Designing a minibinder against a YCII-related protein

The target, a YCII-related domain-containing protein from Croceibacterium: MTKNFVAMVERTEKWDRTKDAFEQEGFAEHAAYMGELERSGMIAMAGLLAESELILFVMRANDIEEVRKAFAADPMQQSGLARLIRLEEAHFRIGAPQRMGG

The starting binder, 67 residues long: MTLRELVREALEEMNVEISEEVLESAFSALDYVTMLVPDLLKNPKKVIKFIKKVIKILKKKEKKKKQ

Predicted structure:
């Protein structure tokens, strides 16, 4: 049974603030990897929080360890540019994420 | 300029053939990036350069899987 998870990712002090996102080491690899997760349906929503600039994800998976492994394989987490700081199962009552009409 | 137009322009500049799988994966990667970089289209030349990097990575991954 597919469940919903909320994850929070922060960019670490290794993020080069003199460069934009396109210029960070490994960002193209990160984009390719995260696109694969989106294409598979594992990422339901993603966005940047306006003040904190934390990256919010709504993930869909069968269990929490599947999600944890997915973030561990993220090239930016492997290089230390990003860090998963919160991950927990969520039960949405309003605006629930959906992957398919059936 | 749309993301589809930027990808088309990147492919023309690269002058390469890619599979439908690589193309679909490239769109997914860029869809993810547009969620994170809201001012993405302000610099289309920079975006095209980035798209070329992503396509090269995806082609390399596809080659490893099939060989």

The binder's second and third helices meet a helical stretch of the target running from F22 to R39, with strand residues such as A46 and I55 alongside. The site offers aromatic rings, small alanines and the charges of D20, E29, E36, E38 and R39. Nothing here is measured: all structures and effects on binding are computed predictions. Each mutant is compared with the parent sequence, the best design so far, and edits always name binder residues.

1. Binder D31 sits near the like-charged target E38, and I57 rests against target A28, E29 and A32. If we swap in D31Y/I57R, does the binder hold on any differently? Yes, its predicted hold weakens. Y31 finds no steady partner, while R57 forms a salt bridge with target E29 but leaves the alanines. An exposed charge pair may be poor payment for that nonpolar contact.

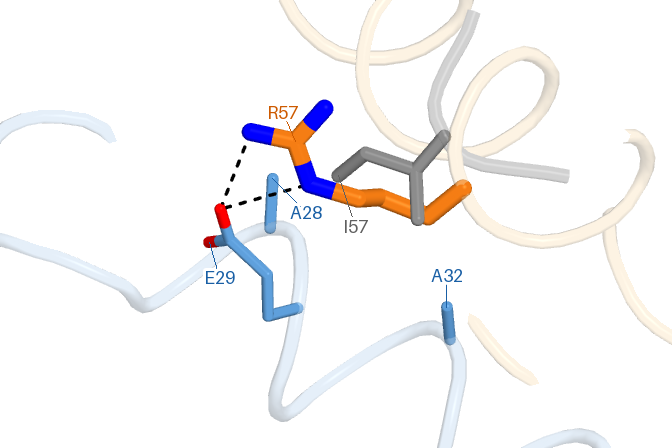
I57R near target A28, E29 and A32, with the old side chain gray, the new one orange and target residues blue. Only one of the repeated predictions is pictured each time, with dashes for its possible hydrogen bonds; the text counts only contacts that most of the models share.

2. Binder L40, K46 and F50 all touch target F22; K46 also pairs with target D20, and F50 reaches target F27, A28 and A31. Would you call L40Q/K46G/F50V a gain or a loss? Seemingly a loss in predicted binding. Q40 lets go, G46 gives up the salt bridge and only grazes F22, and V50 misses A31. Thinner cover over this aromatic patch is the likely cost.

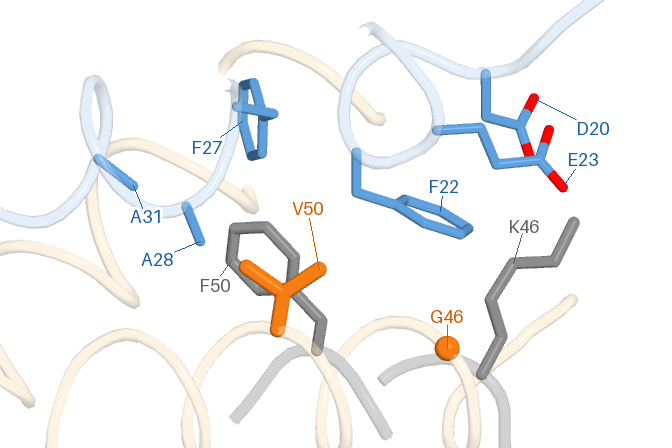
F50V and K46G beside target D20, F22, F27, A28 and A31.

3. Binder D31 faces target E38, and F50 spans target F22, F27, A28 and A31. Does D31N/F50V retain less affinity than the parent sequence? Yes, it is predicted to retain less. N31 removes the repulsion, but V50 reaches only the aromatic rings, and binder V47 loses F22. Valine is probably too short to fill this space.

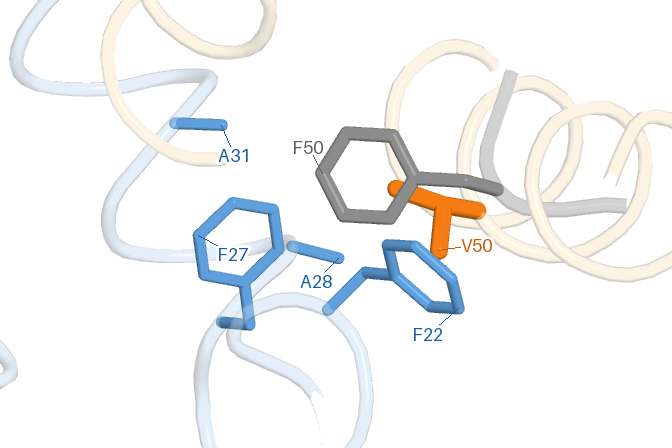
F50V facing target F22, F27, A28 and A31.

4. In the second helix, binder S28 lies against target G35, and binder A29 against target A31. Could S28N/A29Q boost affinity? No, predicted binding falls sharply. The complex has no reliable arrangement from which to read contacts. Small residues facing small residues let helices approach closely, so larger side chains plausibly prop them apart.

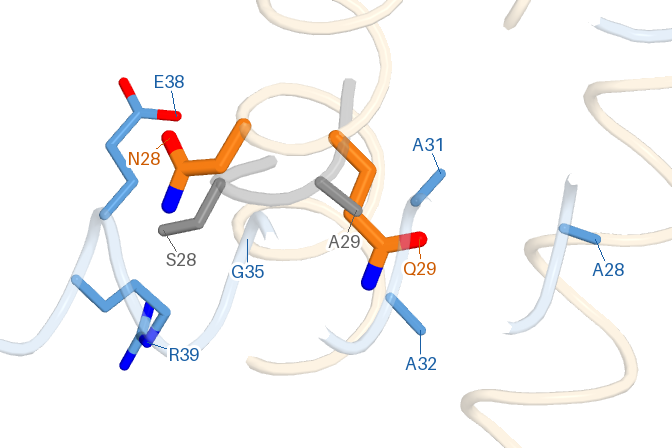
S28N and A29Q near target A31, G35 and their neighbours.

5. Binder L40, in a loop, touches target F22, and L58, in the third helix, touches target A32. Do you expect L40F/L58P to improve, impair or maintain binding? The prediction is a severe impairment. F40 still meets F22, but P58 loses A32, binder V47 and F50 slip off F22, and binder K46 parts from target D20. Proline lacks the backbone hydrogen a helix needs, so it may distort this whole segment.

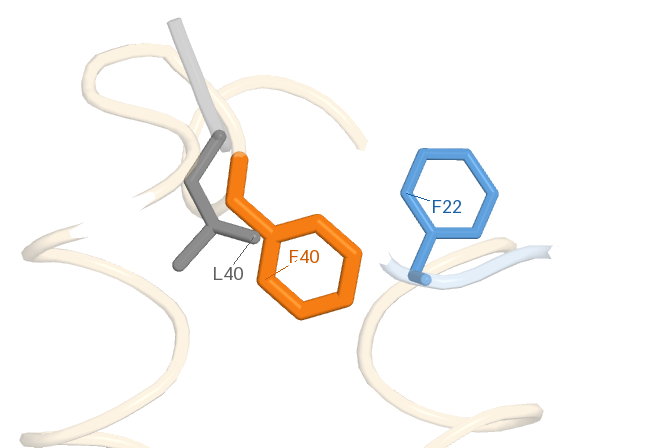
L40F next to target F22.

6. Again we have binder D31 near target E38, and F50 over target F22, F27, A28 and A31. Is binding lost with D31K/F50L? No, it is predicted to be preserved. K31 makes a salt bridge with E38, and L50 keeps all but A31. Leucine may fill the space adequately, or the new charge pair may offset a loss. The parent sequence stays.

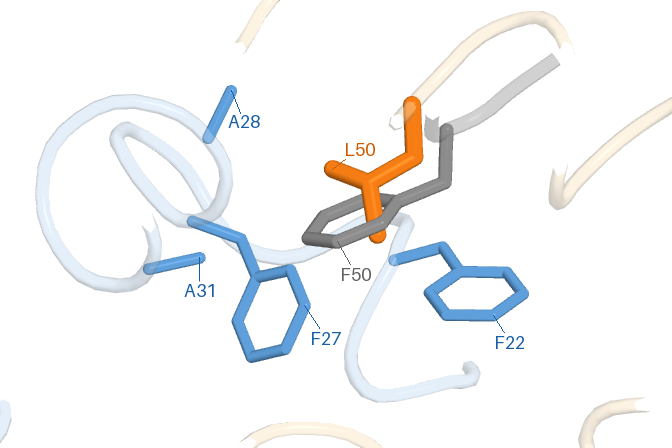
F50L against target F22, F27, A28 and A31.

7. Binder E24 forms a salt bridge with target R39, and L40 leans on target F22. With E24P/L40K, does the binder's grip change? Yes, the modelled grip loosens. P24 touches R39 without pairing with its charge, and K40 leaves F22. Either loss could matter, as could a proline in the second helix.

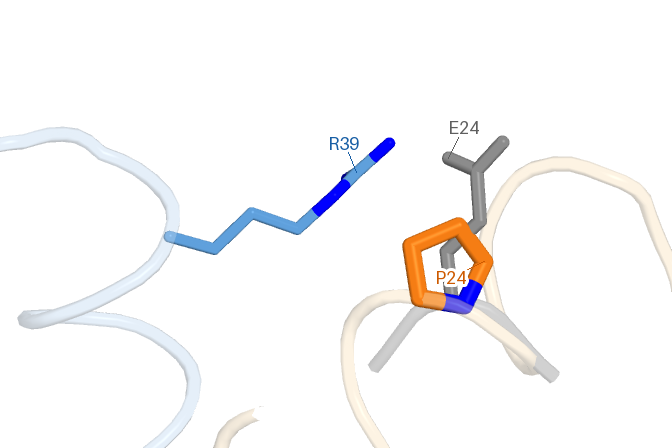
E24P beside target R39.

8. Near the end of the third helix, binder K61 pairs with target E36, while K65 has no steady partner. Is K61R/K65R a gain or a loss, in your view? By the prediction, a gain. Both arginines form salt bridges with E36, and R61 also lies against it. Arginine's reach and broad charged tip probably suit this glutamate. Both edits enter the parent sequence.

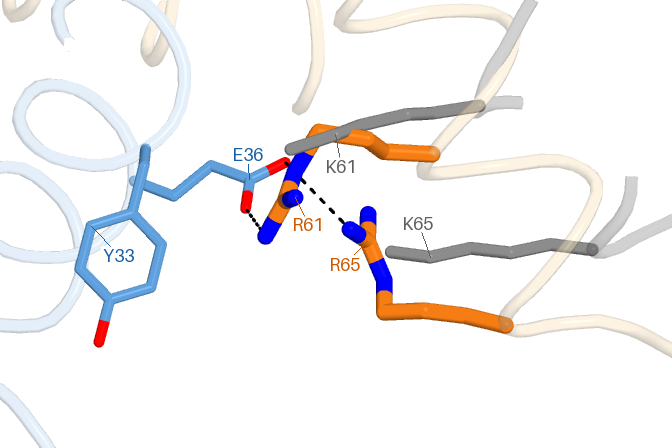
K61R and K65R near target Y33 and E36.

9. Binder E21 now pairs with target R39, and R61 with target E36. Does E21A/R61M keep less affinity than the parent sequence? No, predicted affinity is about the same. Binder A21 hardly reaches the target, and M61 touches E36 without a salt bridge. Binder S25 gains a hydrogen bond to E36, which may compensate. Neither edit is kept.

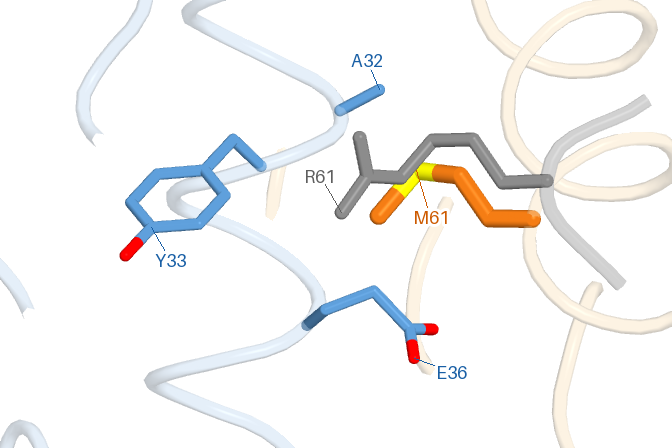
R61M near target A32, Y33 and E36.

10. Binder S25 touches target E36 and hydrogen-bonds to target R39, while V33 meets target F27. Could S25G/V33F strengthen binding? No, it is predicted to weaken it greatly. F33 adds contact with target F22, but G25 loses the hydrogen bond, and other contacts shift along the second helix. The missing hydroxyl or the bulky ring may unsettle the fit.

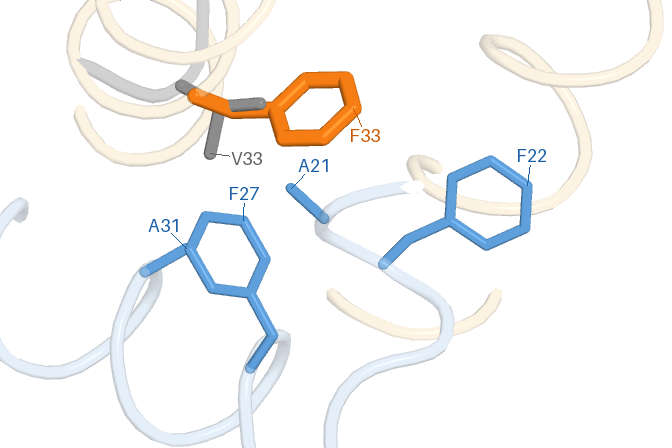
V33F among target A21, F22, F27 and A31.

11. Binder S28 touches target G35 and E38, and M35 lies across target A46, G47, L48 and I55. What is your estimate for S28G/M35I: improved, impaired or maintained binding? Improved, as modelled. G28 makes only faint contact and I35 drops I55, yet binder D31, V33 and L36 gain contact with target E38, F22 and R11, respectively. Removing the serine side chain may let the helix settle closer, though isoleucine could contribute too. Both edits are carried forward.

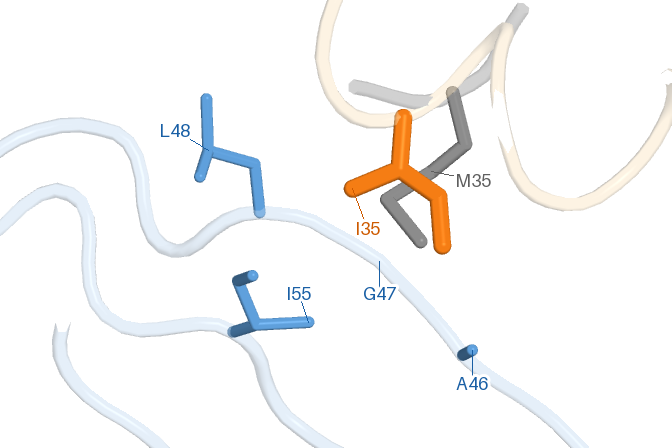
M35I over target A46, G47, L48 and I55.

12. Binder F27 has no steady target contact, Y32 hydrogen-bonds to target H30 and touches target M34 and F57, and L36 meets target R11, F27 and I55. Is binding lost with F27I/Y32E/L36F? No, a gain is predicted. I27 stays clear of the target, and binder E32 keeps H30 and M34 but loses F57. F36 extends to target W15 and A21, suggesting that its ring fills the recess better, although no mutant tests it alone. All three edits join the parent sequence.

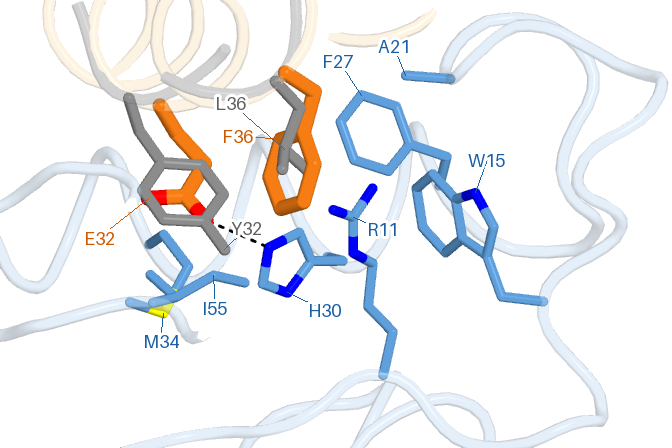
L36F and Y32E among target R11, W15, F27, H30, M34 and I55.

13. Binder D31 touches target E38, binder E32 engages target H30 and M34, and K53 rests on target A28. If we introduce D31N/E32I/K53F, does the hold differ? Not really; the predicted hold is much as before. N31 sheds the repulsion, I32 keeps M34 but loses H30, and F53 still meets A28. Small gains and losses may cancel, and the parent sequence stands.

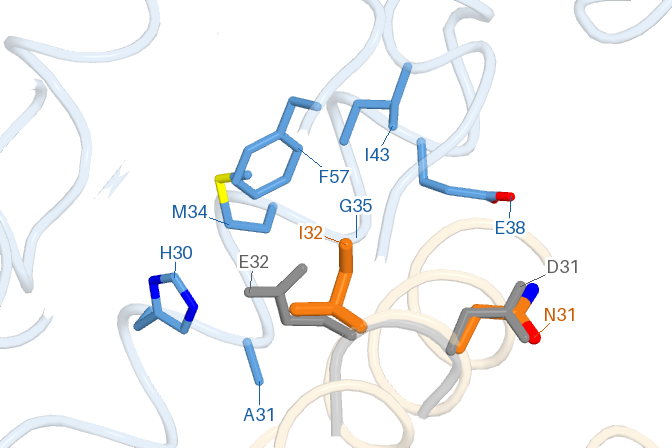
E32I and D31N near target H30, M34 and E38.

14. Binder E9, in the first helix, has no steady target contact, and R61 pairs with target E36. Would you judge E9Q/R61K a gain or a loss? Seemingly neither, on the prediction. Q9 stays off the interface, and K61 keeps the contact and salt bridge. This hints that the earlier arginine gain owes more to position 65. The parent sequence is unchanged.

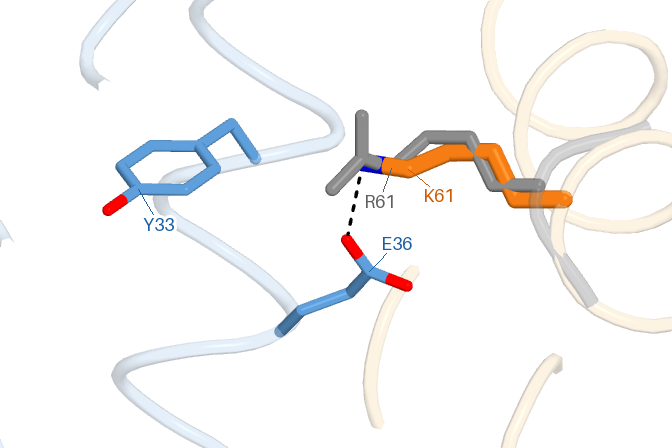
R61K beside target Y33 and E36.

15. Binder D31 lies against target E38, and binder E32 hydrogen-bonds to target H30. Does D31P/E32K retain less affinity? Yes, far less is predicted. No dependable binding position emerges. Proline in the middle of the second helix is a natural suspect, but lysine may also fit poorly beside H30 and target M34.

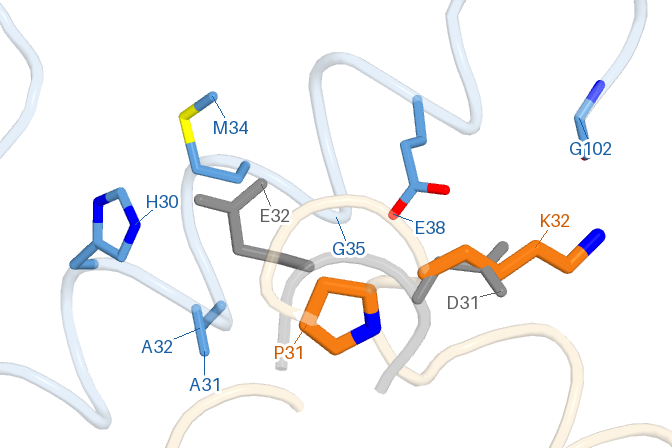
D31P and E32K near target H30, M34 and E38.

16. Binder E21 touches target R39, K46 meets target D20 and F22, and F50 covers target F22, F27, A28 and A31. Might E21N/K46H/F50W raise affinity? No, predicted binding stays level. N21 still touches R39, H46 keeps F22 without the D20 salt bridge, and W50 matches the phenylalanine's contacts. Covering the patch seems to matter more than that charge pair. These edits are not kept.

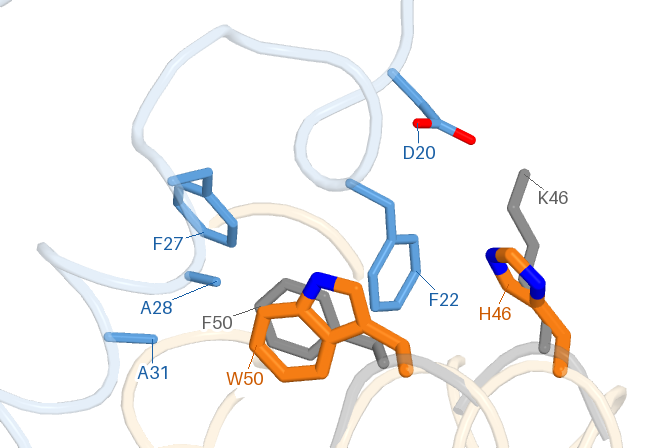
F50W and K46H around target D20, F22, F27, A28 and A31.

17. Binder S25 hydrogen-bonds to target R39, and L58 touches target A32 and E36. Should S25V/L58V improve, impair or maintain binding? It is predicted to impair it badly. V25 touches target G35, E36 and R39 but offers no hydroxyl, V58 scarcely reaches A32, and binder R65 loses its salt bridge to E36. Extra bulk at one position and too little reach at the other may unseat this end of the interface.

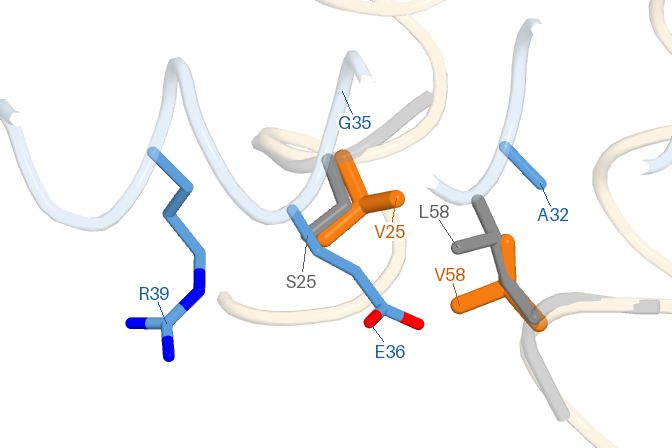
S25V and L58V near target A32, G35, E36 and R39.

18. Binder E21 and S25 both meet target R39, and V33 nestles against target F22 and F27. Is binding lost with E21Y/S25K/V33E? Yes, predicted binding declines steeply. The binder sits differently, with Y21 and K25 out of contact and E33 beside the like-charged target D20. Lysine facing arginine and glutamate facing aromatic rings probably both disfavor the original placement.

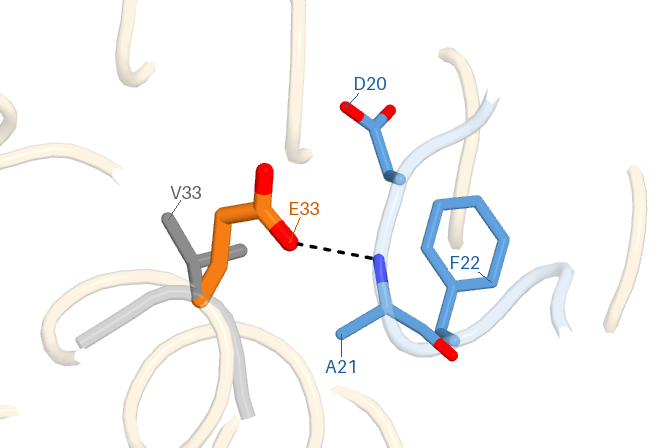
V33E near target D20, A21 and F22, with the old binder laid onto the new pose.

The best design comes from mutant 12 and carries F27I/S28G/Y32E/M35I/L36F/K61R/K65R. It is predicted to bind far better than the starting binder, with a confidently modelled interface.

Its sequence: MTLRELVREALEEMNVEISEEVLESAIGALDEVTIFVPDLLKNPKKVIKFIKKVIKILKKREKKRKQ

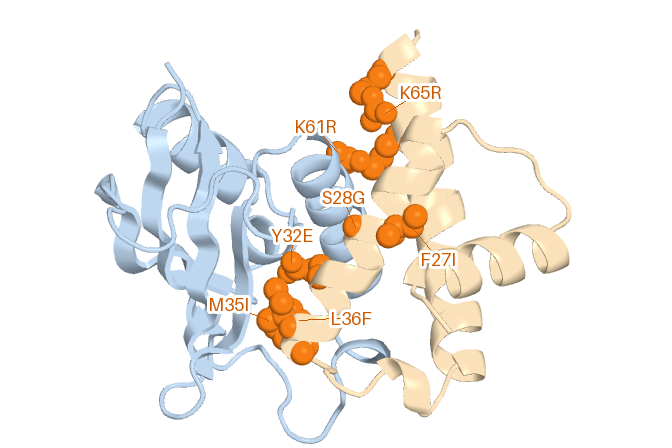
The final complex, with the target pale blue, the binder pale orange and side chains that differ from the start as orange spheres.

What does this target want? Since the edits come in groups, the lessons for single positions are inferences. The predictions favor nonpolar cover over target F22 and F27, with valine at binder position 33 and a large side chain at 50, where phenylalanine, tryptophan and perhaps leucine serve. They favor phenylalanine at binder 36, reaching toward target W15, and isoleucine at 35 against the strands. Binder I57 and L58 suit the surface around target A32.

Where the helices approach closely, the predictions favor glycine at binder 28 and alanine at 29. They also favor serine at 25 for its hydrogen bond to target R39, and positive charge near target E36, particularly arginine at binder 65. Binder positions 21, 31, 32 and 61 allow some variety. The changes to avoid are proline within the contacting helices, added bulk at 25, 28 or 29, valine at 50 or 58, and polar or charged replacements at 33 and 40.